The target is an FMN-binding protein from the Bacteroidota/Chlorobiota group.

Target sequence: MLRFLTSFLCIAALLAPMTESASAQVAKEGKSIALRDGLKSMLQAQGAAKLSKVTVNVDADGAKMMKESFSIENGSGSYTVYKGLDADDNLIGSVVMVNEQGKEGPLQVLIAVDPEGSVYDIGFTIFGEDKGKPAQTWNFLKQYLGKSSSDPLTVGKDIDAVSGATWTSTSVTNAIKRGVVVYKSFVMES

Starting binder sequence: MSLVSFALILYLYALKNGTPEEQEIFFRLFQKVARETYQKEVPVLDFDEFLEELEEDEEEEEEE

Here is the predicted structure of the unmutated complex.
Amino acid sequence: MLRFLTSFLCIAALLAPMTESASAQVAKEGKSIALRDGLKSMLQAQGAAKLSKVTVNVDADGAKMMKESFSIENGSGSYTVYKGLDADDNLIGSVVMVNEQGKEGPLQVLIAVDPEGSVYDIGFTIFGEDKGKPAQTWNFLKQYLGKSSSDPLTVGKDIDAVSGATWTSTSVTNAIKRGVVVYKSFVMES
Amino acid sequence: MSLVSFALILYLYALKNGTPEEQEIFFRLFQKVARETYQKEVPVLDFDEFLEELEEDEEEEEEE
């Protein structure tokens, strides 16, 4: 029961004390971070005592599923997922790391999802988009909180682009959509 | 034909022709097969131990 309420992270974040996690606050501000710090704030600070690294290698069939079911055109490839477990081996959450080629440069996005695949945090380990920097702000990134593979995750539908950074907003949205779909389709145990 | 390819054919057929209930059943079948086909999972580690290994790997990559 309580885990489902914490799965709606927007509510939990609004109710959480300001000092609950300094690392979680930094991640929510959309700063570029080291992978280590992202995993600490997104998983360890949320109660994970253990972690496993999962590599998901999507072939042409997996990519076809992603295109036909989720309208994703660039689904094939390798994805890294970090599953965080508590001391009793209960899944706390997962971080999907997604590489996306932006207009100016590469993006590497960390997408934290609860066990049901709903986003509760977003961070960047690589942000090669100089003009796209407004897409790293909390004002933009908060739109993804609570989103899952069941949402359109499409600029102009359920995601508003940042003025002057439409290309970067689209790239970030595409990366997050791929991440939640990869989790749902190839990682999540239903 | 591979098992994941067969499960995909069934799911895509249900996506176009099936009820929402049928679509869910075949999605779950595809999902199970795809997890077994596409995943490679490393054994679970203590969080701090994993972070130490992660930091050592990054240092080795930067040095070369």
């Amino acid at each position: 029961m309580l885990r489902f309420l914490t799965s709606f992270l927007c509510i939990a974040a609004l109710l959480a004390p300001m000092t609950e996690s300094a690392s979680a606050q930094v991640a929510k501000e959309g700063k570029s971070i080291a992978l280590r710090d992202g995993l600490k704030s997104m998983l360890q600070a949320q109660g994970a005592a253990k972690l496993s690294k999962v590599t998901v290698n999507v072939d042409a069939d997996g990519a076809k599923m992603m295109k036909e079911s989720f309208s994703i055109e660039n689904g094939s490839g390798s994805y890294t997922v970090y599953k965080g477990l508590d001391a009793d081996d209960n899944l706390i959450g997962s971080v999907v790391m997604v590489n996306e080629q932006g207009k100016e440069g590469p993006l590497q996005v960390l997408i934290a999802v609860d066990p049901e695949g709903s986003v509760y945090d977003i961070g960047f380990t690589i942000f090669g988009e100089d003009k796209g920097k407004p897409a790293q702000t909390w004002n933009f990134l908060k739109q993804y909180l609570g989103k899952s593979s069941s949402d359109p995750l499409t600029v102009g539908k359920d995601i508003d682009a940042v003025s002057g950074a439409t290309w970067t907003s689209t790239s970030v949205t595409n990366a997050i959509k791929r991440g939640v779909v990869v989790y749902k389709s190839f990682v999540m145990e239903s | 034909m591979s098992l994941v390819s067969f499960a995909l054919i069934l799911y895509l057929y249900a996506l176009k022709n099936g009820t929402p209930e049928e679509q869910e059943i075949f999605f779950r079948l595809f999902q199970k097969v795809a997890r077994e086909t596409y995943q490679k999972e490393v054994p679970v580690l203590d969080f701090d131990e994993f972070l130490e290994e992660l930091e050592e790997d990054e240092e080795e990559e930067e040095e070369e």

Every structure and binding outcome here is computed, and none has been measured.

## Variant 1: R35W

R35W, in the binder's second helix, is likely a major setback for binding. The arginine lies against target F186, V187 and E189 and hydrogen-bonds to the M188 backbone. Tryptophan bonds to the V187 backbone instead and gives up F186, while binder Q31 loses its hydrogen bond to target S190. A flexible, positive side chain probably suits this spot beside an acidic residue better than a rigid, neutral ring.

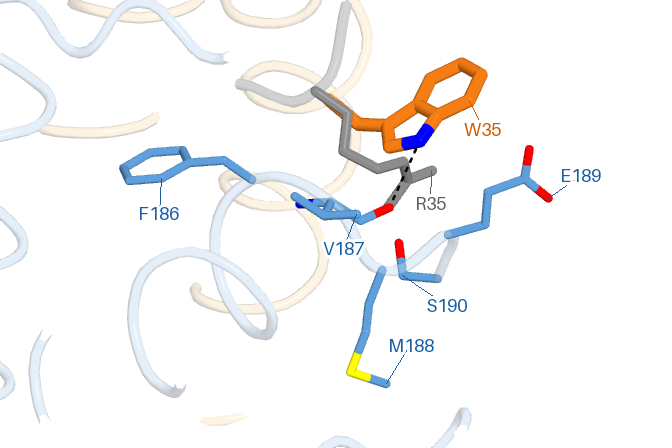
R35W beside target F186, V187, M188 and E189, with the old side chain gray, the new one orange and target residues blue. Throughout, dashed lines are the polar contacts of just the one model drawn; some don't hold up in repeat predictions, and the text doesn't count them.

## Variant 2: L45F

Introducing L45F is predicted to raise binding. This binder loop residue makes a backbone hydrogen bond with target L51 both before and after, so the contacts do not explain the gain. The ring may help settle the loop, though that is conjecture. L45F enters the working design.

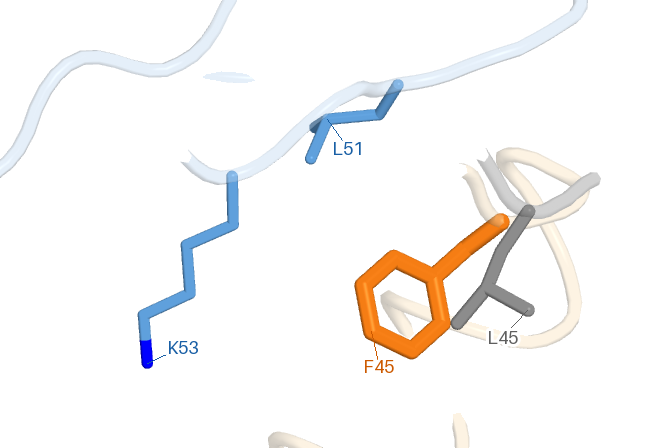
L45F with target L51 and K53.

## Variant 3: Y38L and D46E

With Y38L and D46E introduced, the computed verdict for binding is severe impairment. Binder Y38, in the second helix, nestles among target N57, V58, D59, G62 and F186, hydrogen-bonding to D59 and the G62 backbone. Leucine keeps the main-chain bond to N57 and touches D59 and F186, but loses the rest. In the binder's loop, glutamate at 46 merely grazes target A49 and K50. Suspicion falls on the lost tyrosine, although this pair cannot separate the two effects.

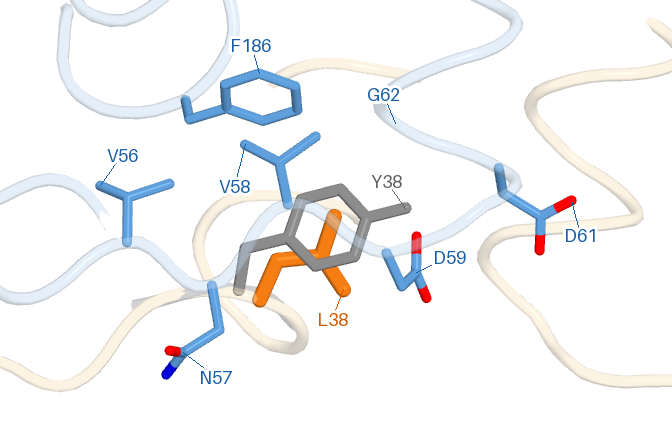
Y38L among target N57, V58, D59, G62 and F186.

## Variant 4: D48E

If tested, D48E should come out level with the working design. Either acid, at this position in the binder's third helix, hydrogen-bonds to target Q44. The extra methylene seems to be accommodated without benefit, and D48 stays.

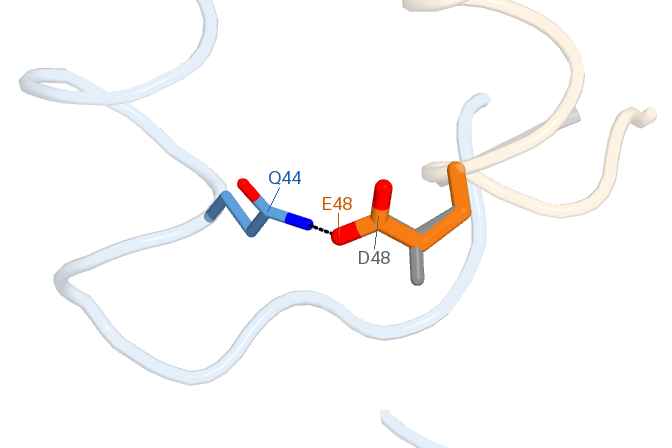
D48E next to target Q44.

## Variant 5: L29E and Y38S

Per the model, L29E with Y38S probably impairs recognition of the target severely. Binder position 29, in the second helix, has no lasting target contact as either residue. Serine at 38 retains only the backbone bond to target N57, and neighboring binder Q39 loses its bond to the F186 backbone. Serine has a hydroxyl, but presumably lacks the reach and bulk to stand in for tyrosine. An effect of L29E on the binder's fold cannot be excluded.

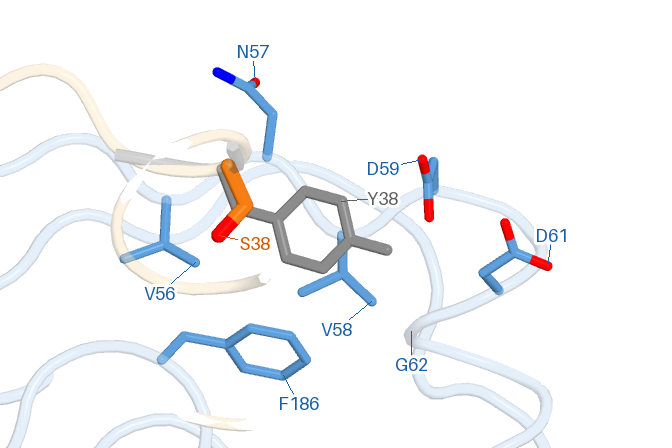
Y38S with target N57, D59, G62 and F186.

## Variant 6: Y38L

Predicted engagement of the target falls sharply with Y38L alone. Once more the hydrogen bonds to target D59 and G62 disappear, along with the packing on N57, V58 and G62. New contacts from binder Q39 to target V56 and from binder E41 to target S52 do not compensate. This replacement is therefore enough to account for variant 3. Taken with the serine result, it suggests that the site wants both a ring to fill it and a polar tip to bond within it.

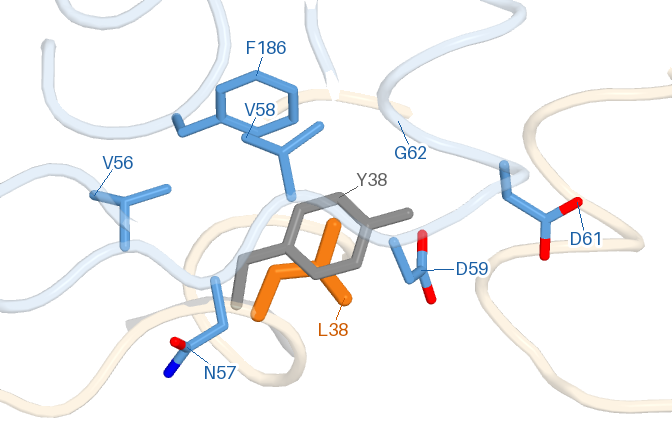
Y38L alongside target N57, V58, D59, G62 and F186.

## Variant 7: L15Y and E55D

L15Y with E55D is likely a wash for binding. Tyrosine in the binder's first helix rests on target S69, as leucine did. In the third helix, aspartate preserves the salt bridge to target R36 and also packs against it. With the main interactions conserved there is little to choose between the designs, even though binder Q31 loses its bond to target S190. Neither replacement is kept.

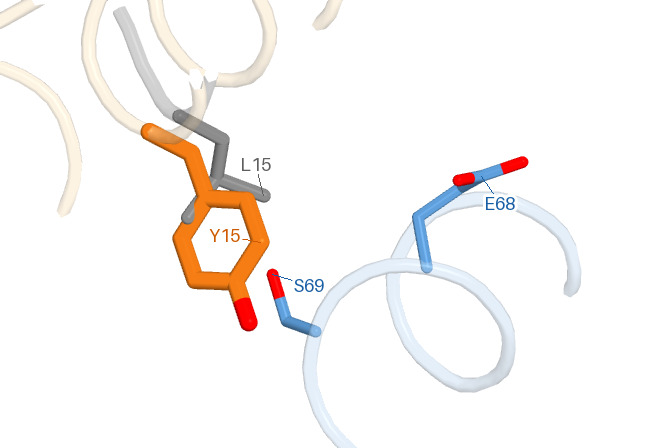
L15Y near target E68 and S69.

## Variant 8: E59L

Introducing E59L is expected to leave binding intact. The position lies in the acidic tail of the binder's third helix, and neither residue makes a steady contact with the target. A hydrophobic side chain has no evident partner here, and E59 remains.

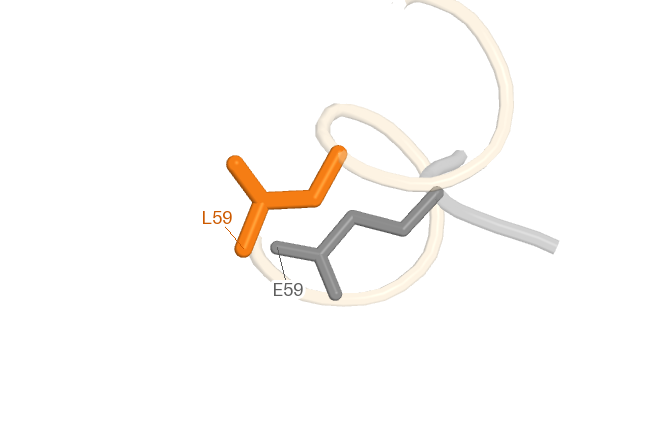
E59L, with no target residue close enough to be drawn.

## Variant 9: E60D

For E60D, the computed verdict on binding is no real change. This is the next residue of the same binder tail, and shortening it conserves the charge while leaving it clear of the target. The distant bond from binder Q31 to target S190 drops out again, which suggests that it is marginal. E60 is retained.

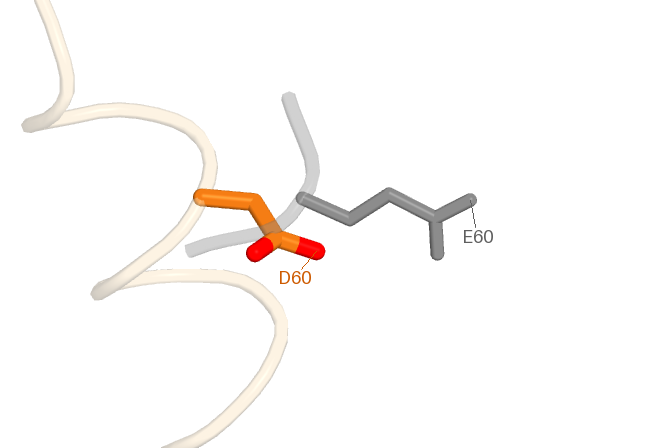
E60D, with no target residue near enough to show.

## Variant 10: L12V and F47I

If tested together, L12V and F47I should come out far behind the working design. Binder F47, in the third helix, sits in a pocket formed by target L39, L43, Q44 and A48 through L51. Isoleucine keeps most of that, including the backbone bond to A49, but no longer reaches L39 or L43. In the first helix, valine at 12 loses leucine's packing on target K64 and E68, and binder L15 slips off target S69. Packing thins at two separate sites, and either or both could be responsible.

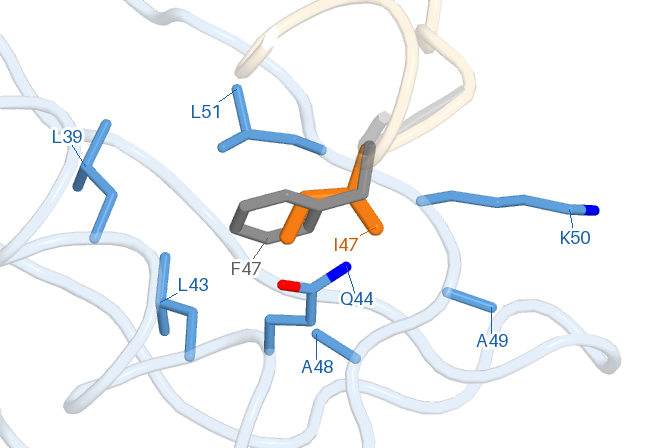
F47I among target L39, L43, Q44 and A48 through L51.

## Variant 11: F45Y and F47S

The model indicates that F45Y with F47S probably does heavy damage to recognition. Tyrosine at binder position 45 keeps the backbone bond to target L51. Serine at 47 adds hydrogen bonds to target Q44 and the backbone of A48 and A49, but leaves L39 and L43 untouched. Polar bonds are plausibly poor payment for vacating a hydrophobic pocket, since those groups could also bond to water. The share owed to F45Y is unresolved.

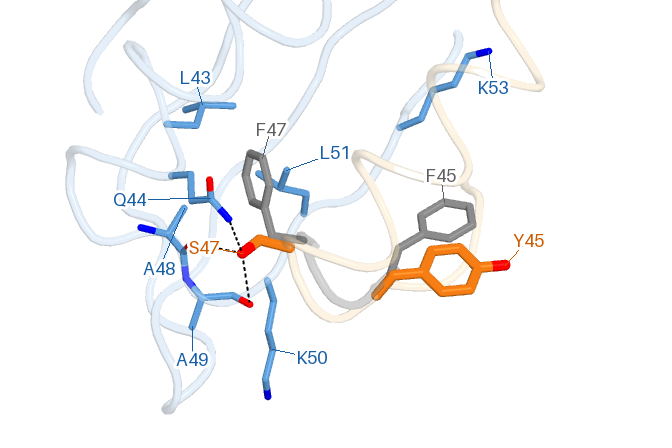
F47S and F45Y with target L43, Q44, A48, A49 and L51.

## Variant 12: D46E

Modelled engagement of the target persists essentially unchanged with D46E. In the binder's loop, aspartate just brushes target A49, and glutamate brushes A49 and K50 without forming a salt bridge. This supports Y38L as the cause of the loss in variant 3. D46 stays.

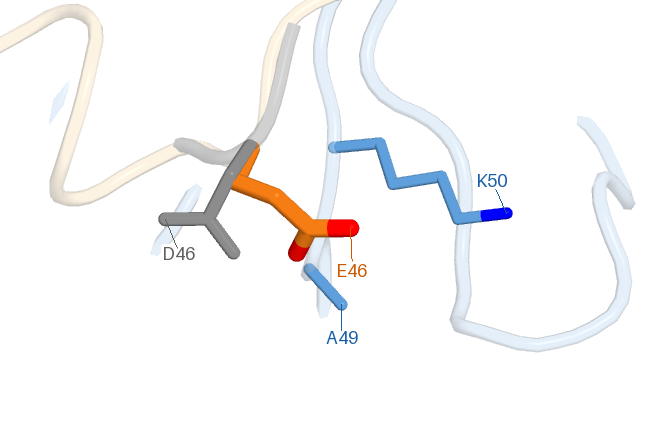
D46E beside target A49 and K50.

## Variant 13: F47Y and L54Q

F47Y with L54Q is likely a serious setback for binding. Tyrosine at binder position 47 hydrogen-bonds to the target L39 backbone, but loses the packing on L39, L43, A48 and K50 and the main-chain bond to A49. Binder D48 also lets go of target Q44, so the added hydroxyl may be displacing this end of the helix. Farther along it, L54 had lain against target L35 and R36, whereas glutamine only skims L35 and Y82. Both replacements put polar groups into hydrophobic contacts, and the blame cannot be divided.

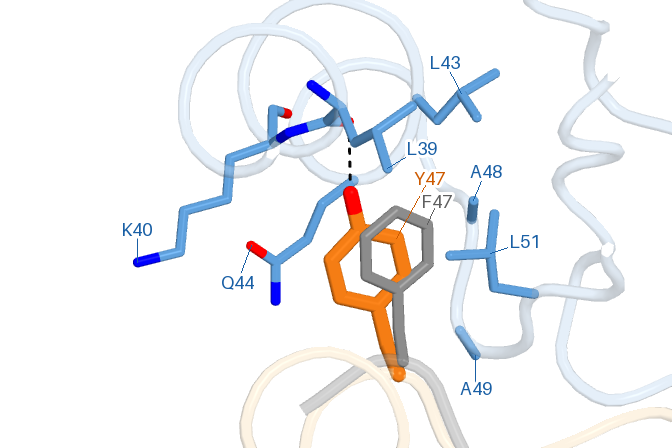
F47Y with target L39, L43, Q44, A49 and L51.

## Variant 14: Q39A and V42T

Introducing Q39A and V42T is predicted to raise binding. In the binder's short strand, alanine gives up glutamine's packing on target V54 and its bond to the F186 backbone. In the adjoining loop, V42 only grazed target S52 through V54 in the working design, whereas threonine packs on K53 and bonds to its backbone through both main chain and side chain. Between them, binder E41 gains a hydrogen bond to target S52 and packing on S52 and K83.

The segment may now sit more snugly along the target's strand, but neither replacement can take the credit alone. Both join L45F in the working design.

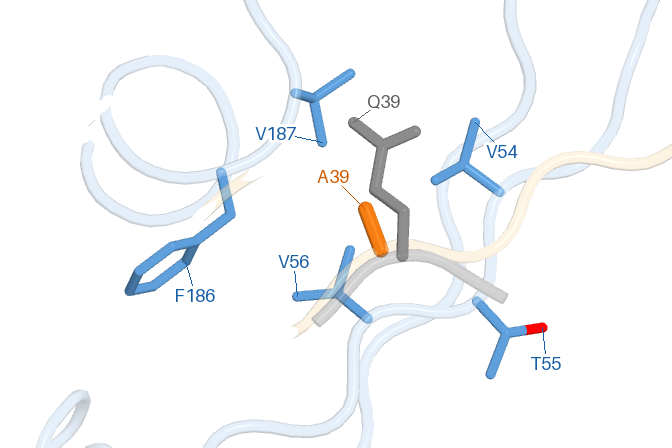
Q39A near target V54, T55, V56 and F186.

## Variant 15: R35K and T42D

With R35K and T42D introduced, the computed verdict is little change in binding. Lysine at binder position 35 keeps the packing on target F186 and V187 and the bond to the M188 backbone, and forms a salt bridge with E189. That fits the preference for a flexible cation suggested by R35W. Aspartate at 42 keeps only the main-chain bond to target K53. Either threonine's extra contacts are dispensable or the new salt bridge offsets their loss. The pair is not adopted.

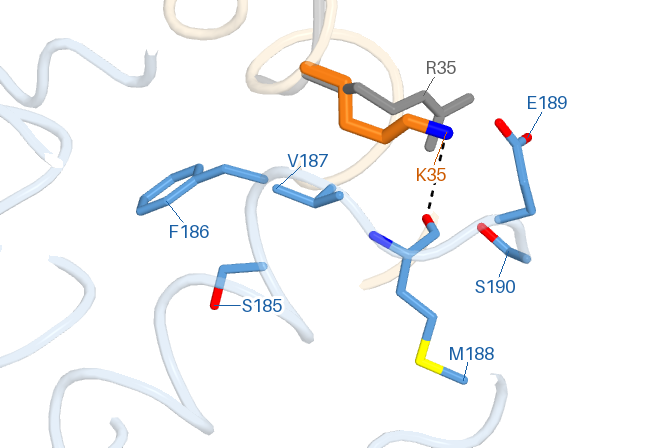
R35K beside target F186, V187, M188 and E189.

## Variant 16: F47L and F50Y

If tested, F47L with F50Y should come out about even with the working design. Leucine at binder position 47 loses target L39 and L43, just as isoleucine did. One helical turn away, tyrosine at 50 keeps the packing on target L51 and Y82 and picks up L39.

Phenylalanine at 47 is thus not indispensable, and losing those two contacts cannot by itself explain the earlier drops. Y50 may compensate, leucine may fit better than isoleucine, or L12V may have caused much of the loss in variant 10. Both phenylalanines stay.

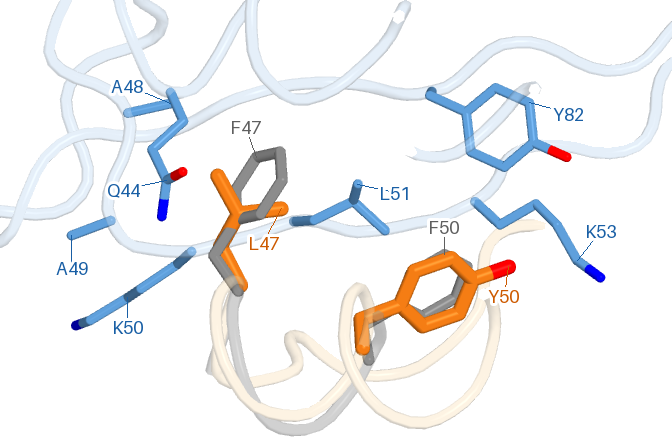
F47L and F50Y with target Q44, A49, L51 and Y82.

## Variant 17: V44I and D46W

Per the model, V44I with D46W probably leaves recognition intact. In the binder's loop, isoleucine packs on target K50 and L85 as valine did, and tryptophan at 46 lies against target A49 and K50. The added bulk brings no net gain, perhaps because it rests on the surface and fills no pocket. Neither replacement is carried forward.

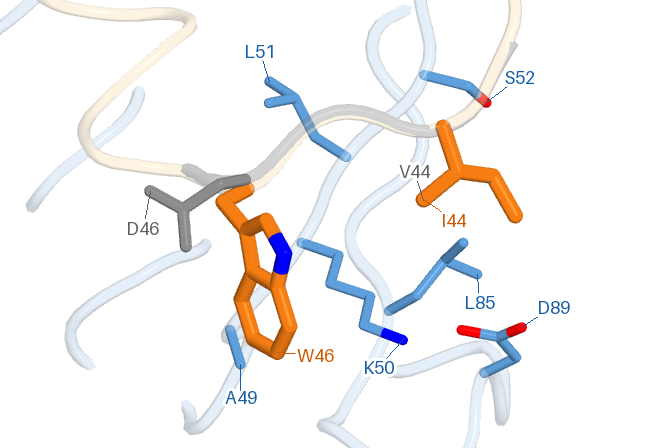
V44I and D46W near target A49, K50 and L85.

## Variant 18: E63N

Predicted engagement of the target holds steady with E63N. The residue is near the binder's C terminus and has no persistent target contact with or without its charge. Binder Q31 again loses its bond to target S190 at no apparent cost. E63 stays.

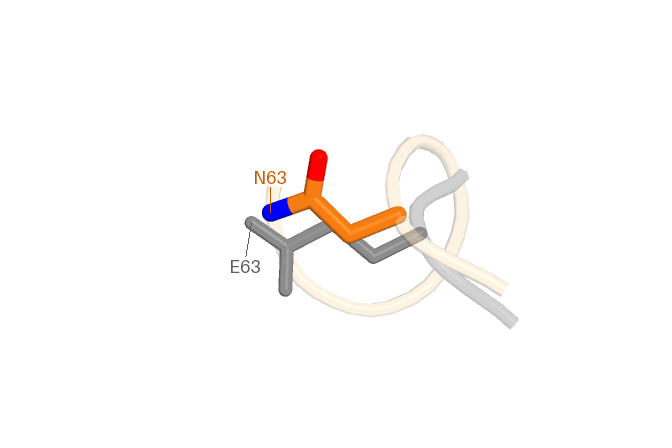
E63N, with no target residue close enough to appear.

## What the target wants

The best design carries Q39A, V42T and L45F. It is predicted to bind far better than the starting binder, with a confidently modelled interface.

Final binder sequence: MSLVSFALILYLYALKNGTPEEQEIFFRLFQKVARETYAKETPVFDFDEFLEELEEDEEEEEEE

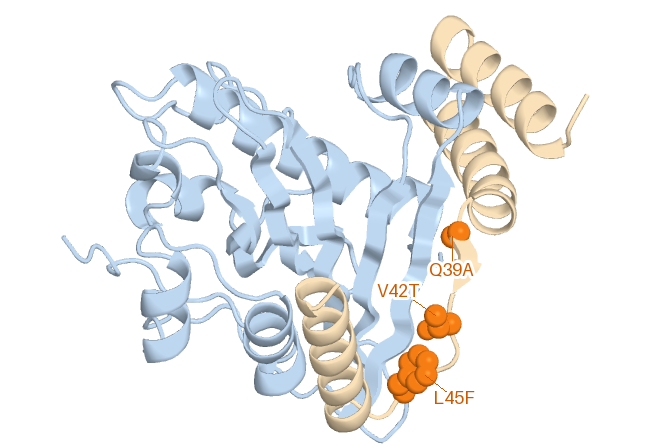
The whole final complex, with the target pale blue, the binder pale orange and side chains that differ from the start as orange spheres.

The predictions most clearly favor tyrosine at binder position 38, packed against target F186 and hydrogen-bonded to D59 and G62. At 35 they favor a long, positive side chain beside target E189: arginine, or lysine as seen alongside T42D.

From binder 38 to 47, main-chain hydrogen bonds follow target N57, T55, K53, L51 and A49. Along this stretch the predictions favor phenylalanine at 45, and alanine at 39 paired with threonine at 42. At 47 they favor a hydrophobic residue for the pocket by target L39 and L51, either phenylalanine or leucine accompanied by Y50. Leucines at binder 12 and 54 look worth keeping for their packing on target K64 and E68, and on L35 and R36, although neither was changed alone.

The predictions argue against leucine or serine at 38, tryptophan at 35, and combinations that put a polar group at 47 or trim the packing at both 12 and 47. They are largely indifferent to the replacements tried at binder 15, 44, 46, 48 and 55 and in the acidic tail.